Student: The target is the addiction module toxin RelE from Bacillota: MKMMAGNKSIKNHYDAINQLKGNDNHALNWFDKAKEDYFNLDGDQITFVDKGLDRIKIFGMQAGEQLHGKLHNCRKLKNKKKGLRIIFKQGISSDDIDIIDIIVIGKRSDNEVYDEAEERLNKNL

The starting binder is a nanobody, numbered sequentially along its chain: EVQLVESGGGLVQAGGSLRLFCAASGFTSNFVLQAWLRQAPGKRREWVAMIKSGGYIKYADSVKDRFTISRDNAKNTVSLQMNSLKPEDTAIYFCAADREDSDDSEGYYIHWGQGTQVTVSS

The two are predicted to dock like this:
């Protein structure tokens, strides 16, 4: 009987991605629902998401493309092959480190991802 | 195979100027972002200047109005003009290129140069 690597394997990935490496200028802060999104990824998805998060840790907001409307303060990264999106915004930063808030990770259409991000921003008030 | 090679580093007195160059080979012309970053001893690496494929340019506050990033598409080079240098600008300077391949299996991949030392003496 094959057992998937459950929360332990994904937890190890999560812990690793939240560690600052020598090349990183930005730390990640997770909306609660974005953390849930991450823990729902499968192995192939997590590999691509981790590459996008590494890019965010280096380049911050400049890693992604501008969004519009109610999400004008947010940016997106797309993993085109897996259909994945990461929606993120500028967080509250200190002199020592810039903070990027991770809002949504998912395999949704752009419209669904935008709607989910708007909902999460409103509820996190 | 993407290769980035920095040059132009050296020793300069405070108030002086220096120009860094980053030559890229092995790219198609689909960069999404090119940048200069620096790392002083015992400190985190920080980005200092970036230019996107659409021409958008951004500087870190600590170097704004003193540093200028520019791109020569014909030579496939990015340069960093550094004026009014201060001892706190002393660091290894790295160029980086970020290529988003919309049709490639690799997704995002950041390429790094080996770095060039800049030392600003007081």
């Amino acid at each position: 009987m094959k057992m998937m690597a459950g929360n332990k394997s994904i937890k190890n990935h999560y812990d690793a991605i939240n560690q600052l490496k020598g090349n990183d200028n930005h730390a990640l802060n997770w909306f609660d629902k974005a953390k849930e999104d991450y823990f729902n990824l499968d192995g192939d998805q997590i590999t691509f998401v981790d590459k996008g998060l590494d890019r965010i840790k280096i380049f911050g907001m400049q890693a992604g493309e501008q969004l519009h409307g109610k999400l004008h303060n947010c940016r997106k990264l797309k993993n085109k092959k897996k259909g994945l999106r990461i929606i993120f915004k500028q967080g509250i930063s200190s002199d020592d480190i810039d903070i990027i808030d991770i809002i949504v990770i998912g395999k949704r259409s752009d419209n669904e991802v935008y709607d989910e991000a708007e909902e999460r921003l409103n509820k996190n008030l | 195979e993407v290769q980035l090679v920095e040059s132009g580093g050296g020793l300069v007195q405070a108030g002086g100027s220096l120009r860094l160059f980053c030559a890229a080979s092995g790219f198609t012309s689909n960069f999404v972002l090119q940048a200069w970053l620096r790392q002083a001893p015992g400190k985190r690496r920080e980005w200092v200047a970036m230019i996107k494929s659409g021409g958008y340019i951004k500087y870190a506050d600590s170097v704004k109005d003193r540093f200028t990033i520019s791109r020569d598409n014909a030579k496939n080079t990015v340069s960093l003009q550094m004026n009014s240098l201060k001892p706190e600008d002393t660091a290894i300077y790295f160029c980086a290129a970020d290529r988003e391949d919309s049709d490639d299996s690799e997704g995002y991949y950041i390429h790094w140069g080996q770095g060039t030392q800049v030392t600003v003496s007081s």

Where do they meet?

Tutor: All structures and binding effects here are computed, not measured. The site spans the target's helical residues F48, K51, R55, I58, F59 and Q62, plus nearby strands and loops. The binder's CDR1 meets target F59, CDR2 meets Q62, CDR3 lies along K51 and R55, and the framework reaches the loop around N23.

Student: What does E100→D + S105→G + Y108→N do in CDR3?

Tutor: E100 sits near the similarly charged target E65, S105 has no steady partner, and Y108 rests against target R55 and L77 and hydrogen-bonds to K78's backbone. Predicted affinity is about unchanged, so the parent sequence, meaning the best design so far, stays. N108 loses the tyrosine's contacts, perhaps offset by new packing of binder M50 on target F59 and binder Y109 on target K51.

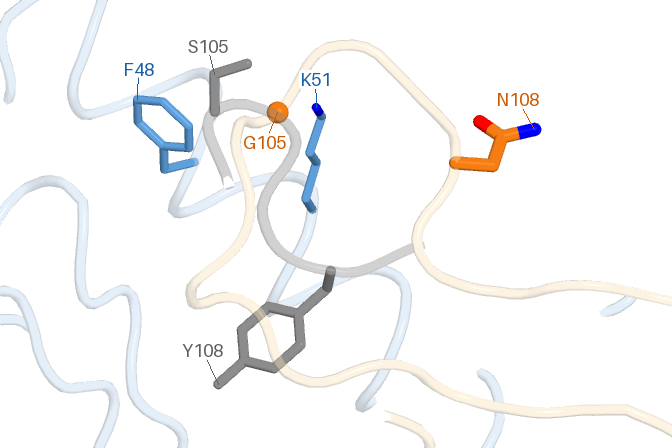
Y108→N and S105→G near target F48 and K51, with old side chains gray, new ones orange and target residues blue. The close-ups each come from a single predicted structure, whose polar contacts are dashed; the text counts only contacts that most of the models share.

Student: And Q34→E in CDR1?

Tutor: Q34 has no lasting target contact. Predicted affinity decreases sharply, and no reliable pose emerges. Contacts don't explain this, though an added charge might disturb the nanobody's own fold.

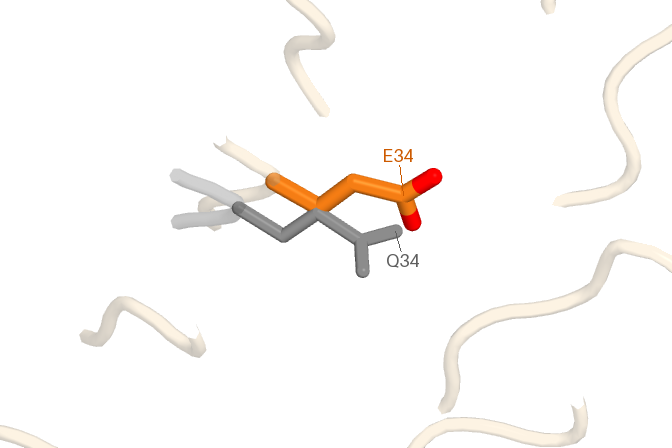
Q34→E, with no target residue close enough to draw.

Student: What about R99→P + G107→P + Y108→G?

Tutor: In CDR3, R99 grazes target R55, G107 has no steady partner, and Y108 contacts target R55, L77 and K78. This variant is expected to enhance affinity and becomes the parent sequence. P107 settles against target F48 and K51, while P99 and G108 touch little. The prolines may stiffen the loop usefully, but no change can be credited alone.

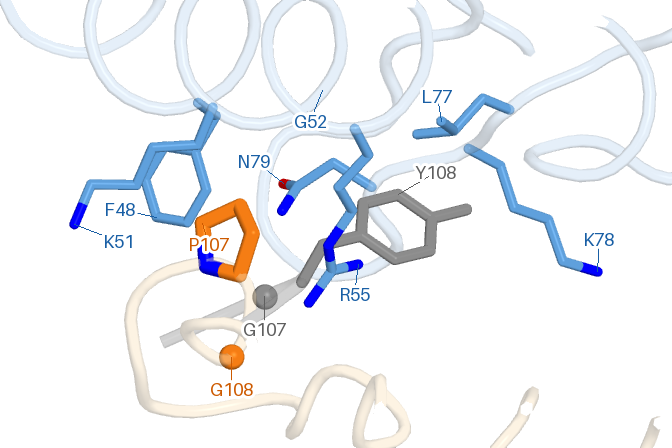
Y108→G and G107→P beside target F48, K51, R55 and L77.

Student: And P99→L + D101→Y + D103→L in the same loop?

Tutor: P99 has no stable contact, while D101 and D103 brush target N79 and K81, respectively. There is a large predicted loss, with no dependable pose. Removing a proline and two acids may cost both loop shape and attraction to this basic surface.

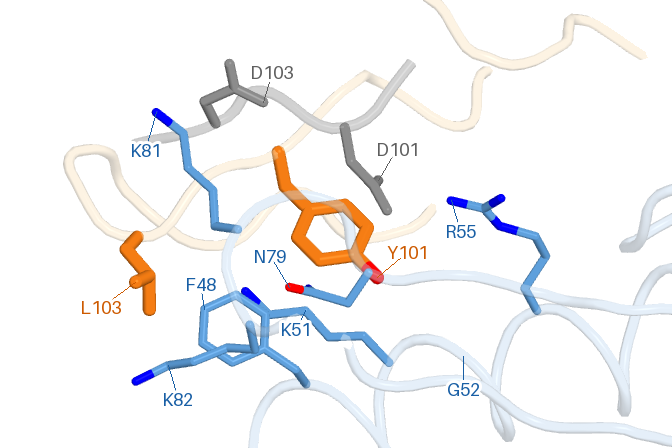
D101→Y and D103→L near target F48, K51, N79 and K81.

Student: How does Y56→F + D98→S fare?

Tutor: Y56 in CDR2 skims target Q62, and D98 in CDR3 forms a salt bridge with target R55. Predicted affinity decreases greatly. F56 packs against Q62, and S98 hydrogen-bonds to R55. Losing the charge pair is a plausible cause, though neither change is isolated.

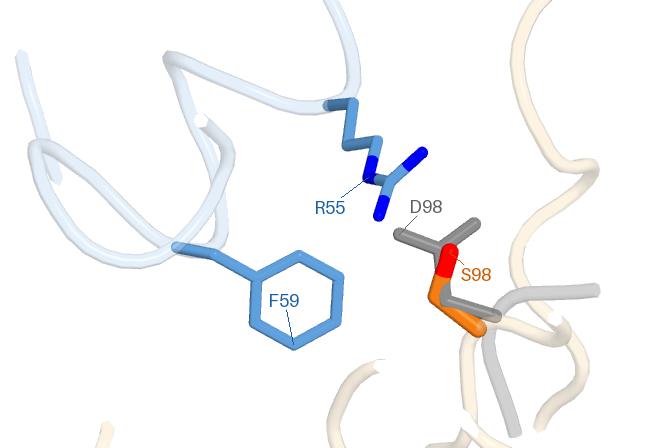
D98→S beside target R55 and F59.

Student: What about K58→A in CDR2?

Tutor: Binder K58 lies against target Q62. Predicted affinity increases, and A58 joins the parent sequence. The alanine hardly reaches Q62, while framework R44 gains a hydrogen bond to target D24's backbone. Trimming the lysine may relieve crowding or unfavorable positive charge.

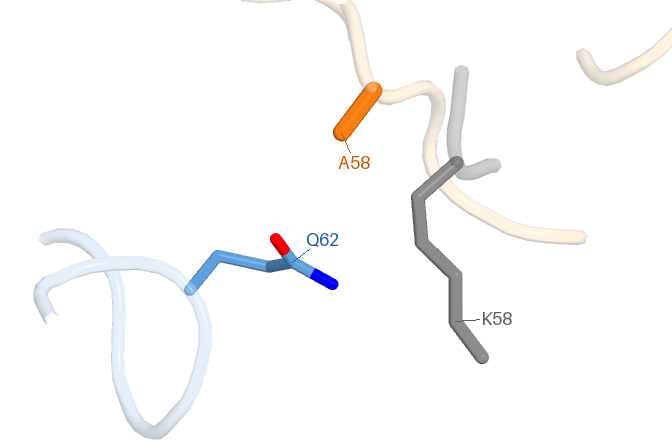
K58→A beside target Q62.

Student: And L33→V in CDR1?

Tutor: L33 presses against target F59. The change is expected to reduce affinity, so leucine stays. Valine still meets F59, but binder R44 loses contact with target D24 and N25. The shorter, branched side chain may alter how the nanobody sits.

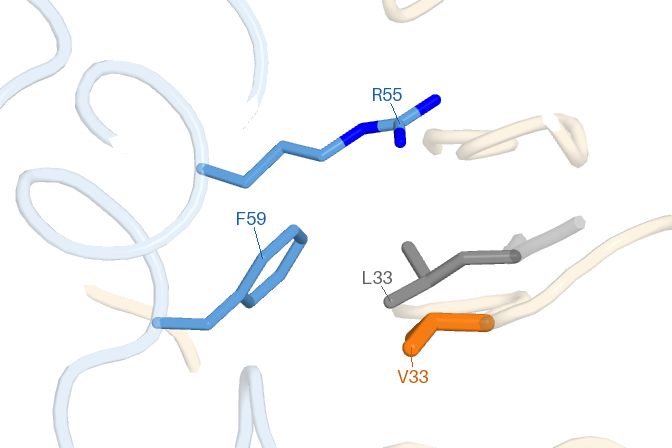
L33→V beside target R55 and F59.

Student: What happens with D98→E + E106→N in CDR3?

Tutor: D98 packs and pairs with target R55, and E106 leans on target N79. The result is a predicted gain, and both changes enter the parent sequence. E98 forms salt bridges with both target K51 and R55, while N106 only grazes target F48. Binder L33, W47 and K52 add contacts too. Glutamate's extra reach probably helps, although N106 may contribute.

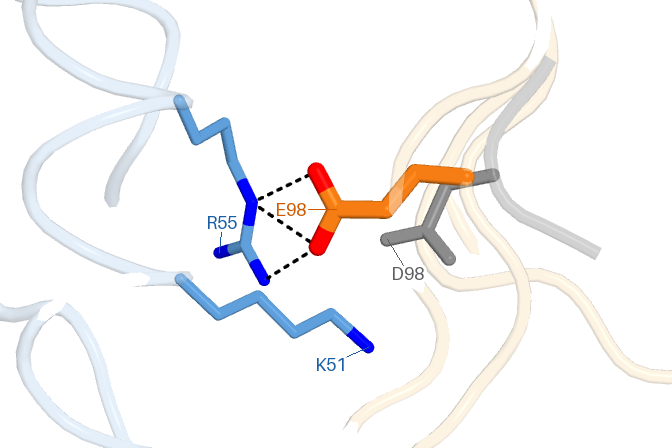
D98→E with target K51 and R55.

Student: And E100→D + D101→E + D103→G?

Tutor: E100 and D103 brush target K51 and K81, respectively. D101 now packs against target F48, pairs with K51 and hydrogen-bonds to N79. Predicted affinity holds about level, and the parent sequence stays. All three positions lose contact, and binder E98 lets go of K51. New contacts from binder N106 and P107 may compensate.

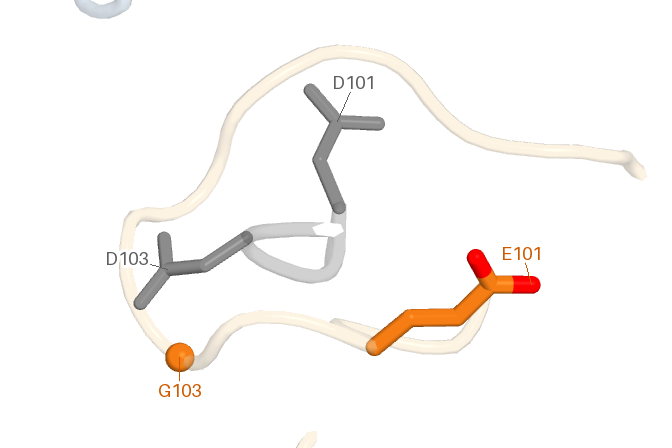
D101→E and D103→G, with no target residue near enough to show.

Student: What about N106→D?

Tutor: N106 lightly touches target F48. No real difference in affinity is predicted, so asparagine remains. Aspartate touches F48 just as lightly, and its charge apparently finds no partner.

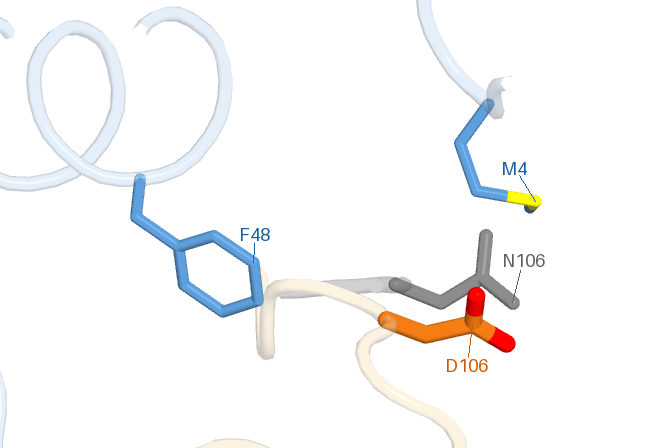
N106→D near target M4 and F48.

Student: How does Y56→D + S102→T + S105→F fare?

Tutor: Y56 skims target Q62, S105 skims target F48, and S102 in CDR3 has no steady partner. Predicted affinity decreases, and the variant is dropped. None of the new residues engages the target, and binder P99 and D101 lose contacts with target K51 and F48, respectively. CDR3 may shift, but the responsible change is unclear.

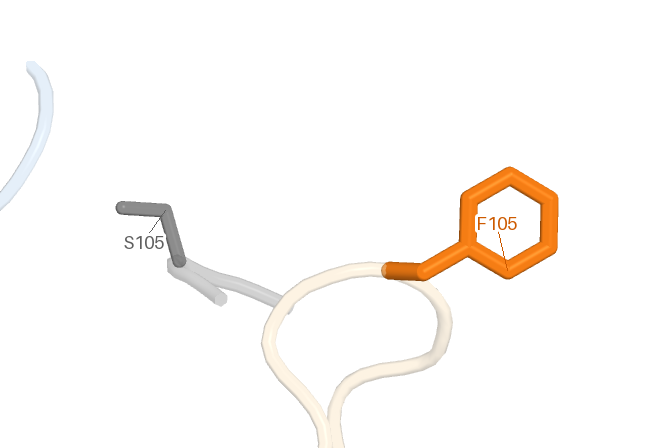
S105→F, with no target residue within drawing range.

Student: And L33→V + D101→Y?

Tutor: L33 now rests against target R55 and F59, while D101 engages target F48, K51 and N79. This brings a predicted loss, so neither is kept. V33 retains only F59, Y101 has no steady contact, and binder E98 and P99 release K51. Since valine alone is already unfavorable, the tyrosine's share is uncertain.

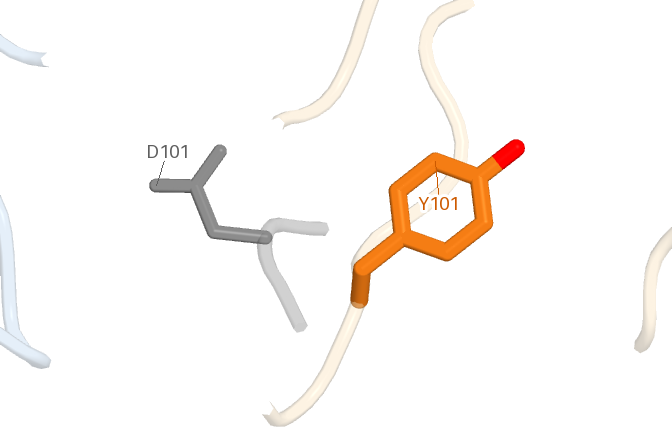
D101→Y, with no target residue close enough to appear.

Student: What does I57→T + S105→G + Y109→E do?

Tutor: I57 in CDR2 has no stable contact, while S105 and Y109 in CDR3 graze target F48 and T47, respectively. The variant is expected to reduce affinity and is set aside. E109 scarcely reaches target K51, and binder E98 loses its bridge to that lysine. Another acid may unsettle the existing arrangement, though three changes blur the cause.

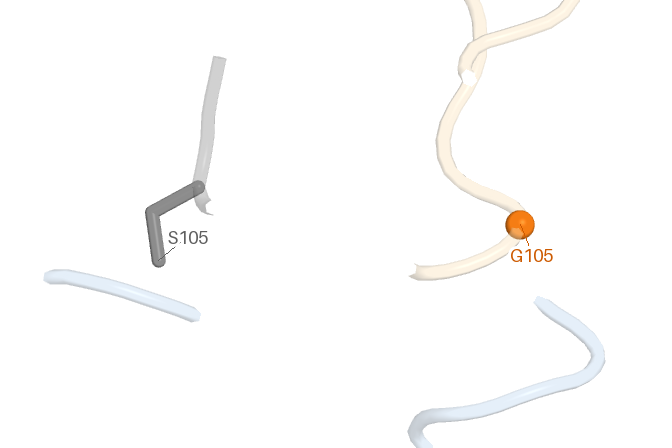
S105→G, with no target residue near enough to draw.

Student: And K52→F + D101→E + S105→G?

Tutor: K52 in CDR2 hydrogen-bonds to target Q62 and the backbones of Q62 and G64, despite the positive target R75 nearby. D101 holds target F48, K51 and N79, and S105 brushes F48. Predicted affinity decreases, so the parent sequence stands. F52 only grazes Q62, and E101 and G105 lack steady contacts. Those two also occur in neutral variants, which suggests that losing lysine's hydrogen bonds matters most.

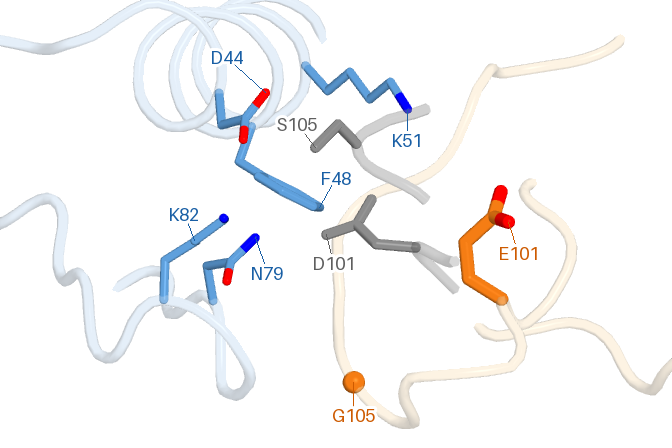
D101→E and S105→G near target F48, K51 and N79.

Student: What about A35→F + E100→Q + S105→Q?

Tutor: A35 in CDR1 sits against target F59, while E100 and S105 skim target K51 and F48, respectively. The predicted loss is large, and nothing is kept. F35 still meets F59, but binder L37 loses that contact, and the glutamines touch little. A bulky ring may crowd a space that alanine fits.

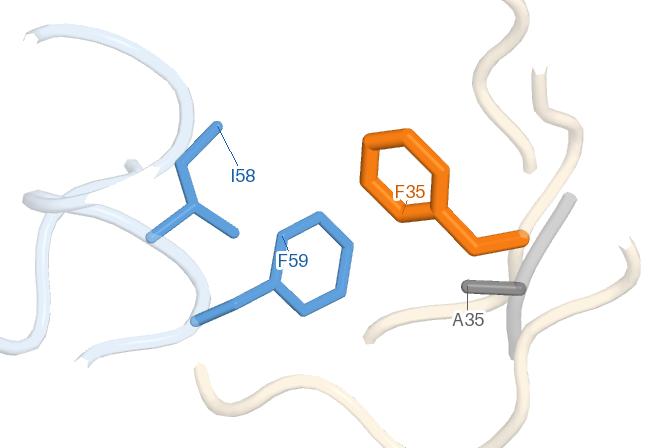
A35→F beside target I58 and F59.

Student: And E98→W + S102→Q + S105→Y?

Tutor: E98 bridges target K51 and R55, S102 has no steady partner, and S105 grazes target F48. This variant is expected to reduce affinity greatly and is discarded. W98 packs along target K51, D54 and R55 without salt bridges, and the other two touch little. As with serine at 98, the missing negative charge is the likely problem.

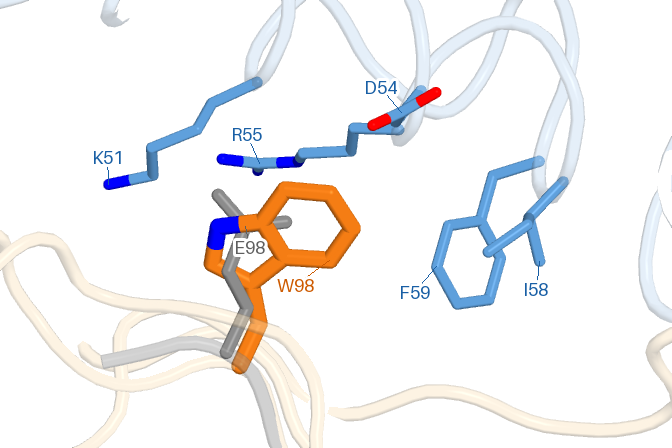
E98→W beside target K51, D54 and R55.

Student: What does V32→D in CDR1 do?

Tutor: V32 just reaches target R55. Predicted affinity is essentially the same, so valine stays. D32 forms a salt bridge with target K51, while binder K52 loses a hydrogen bond to target Q62. K51 already has two acidic partners, so another may add little.

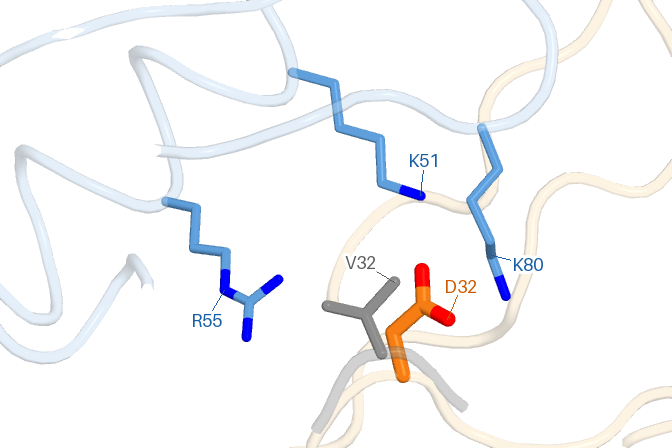
V32→D near target K51, R55 and K80.

Student: And G108→Q in CDR3?

Tutor: G108 hydrogen-bonds through its backbone to target K51. Expected affinity scarcely moves, and glycine remains. Glutamine keeps the same bond, presumably because it needs no particular side chain.

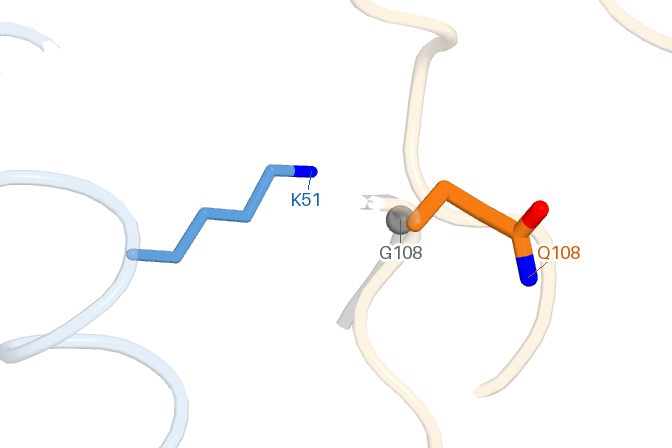
G108→Q beside target K51.

Student: Which design is best overall?

Tutor: The one carrying K58→A + D98→E + R99→P + E106→N + G107→P + Y108→G, with a large predicted gain over the start and a confidently modelled interface: EVQLVESGGGLVQAGGSLRLFCAASGFTSNFVLQAWLRQAPGKRREWVAMIKSGGYIAYADSVKDRFTISRDNAKNTVSLQMNSLKPEDTAIYFCAAEPEDSDDSNPGYIHWGQGTQVTVSS

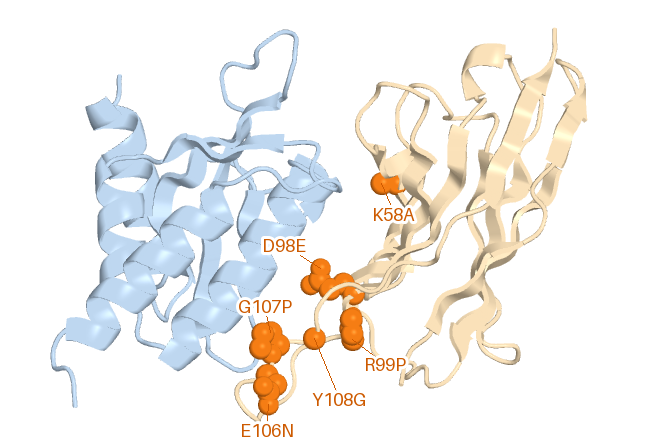
The whole final complex, with the target pale blue, the binder pale orange and side chains differing from the start as orange spheres.

Student: So what does this target want from a binder?

Tutor: The predictions favor a snug hydrophobic surface around target I58 and F59, built from binder L33, A35, L37, W47, M50, I110 and W112. They favor an acid at binder 98, with glutamate reaching both target K51 and R55, and a CDR3 containing P99 and P107 that lies along target F48 and K51. Near target Q62, they favor hydrogen-bonding lysine at binder 52 and small alanine at 58.

They argue against glutamate at binder 34 and shortening L33. Less certainly, because those changes come in groups, they disfavor bulk at 35, an uncharged 98, and swapping CDR3 acids for large hydrophobic residues. An extra salt bridge alone does not ensure a predicted gain.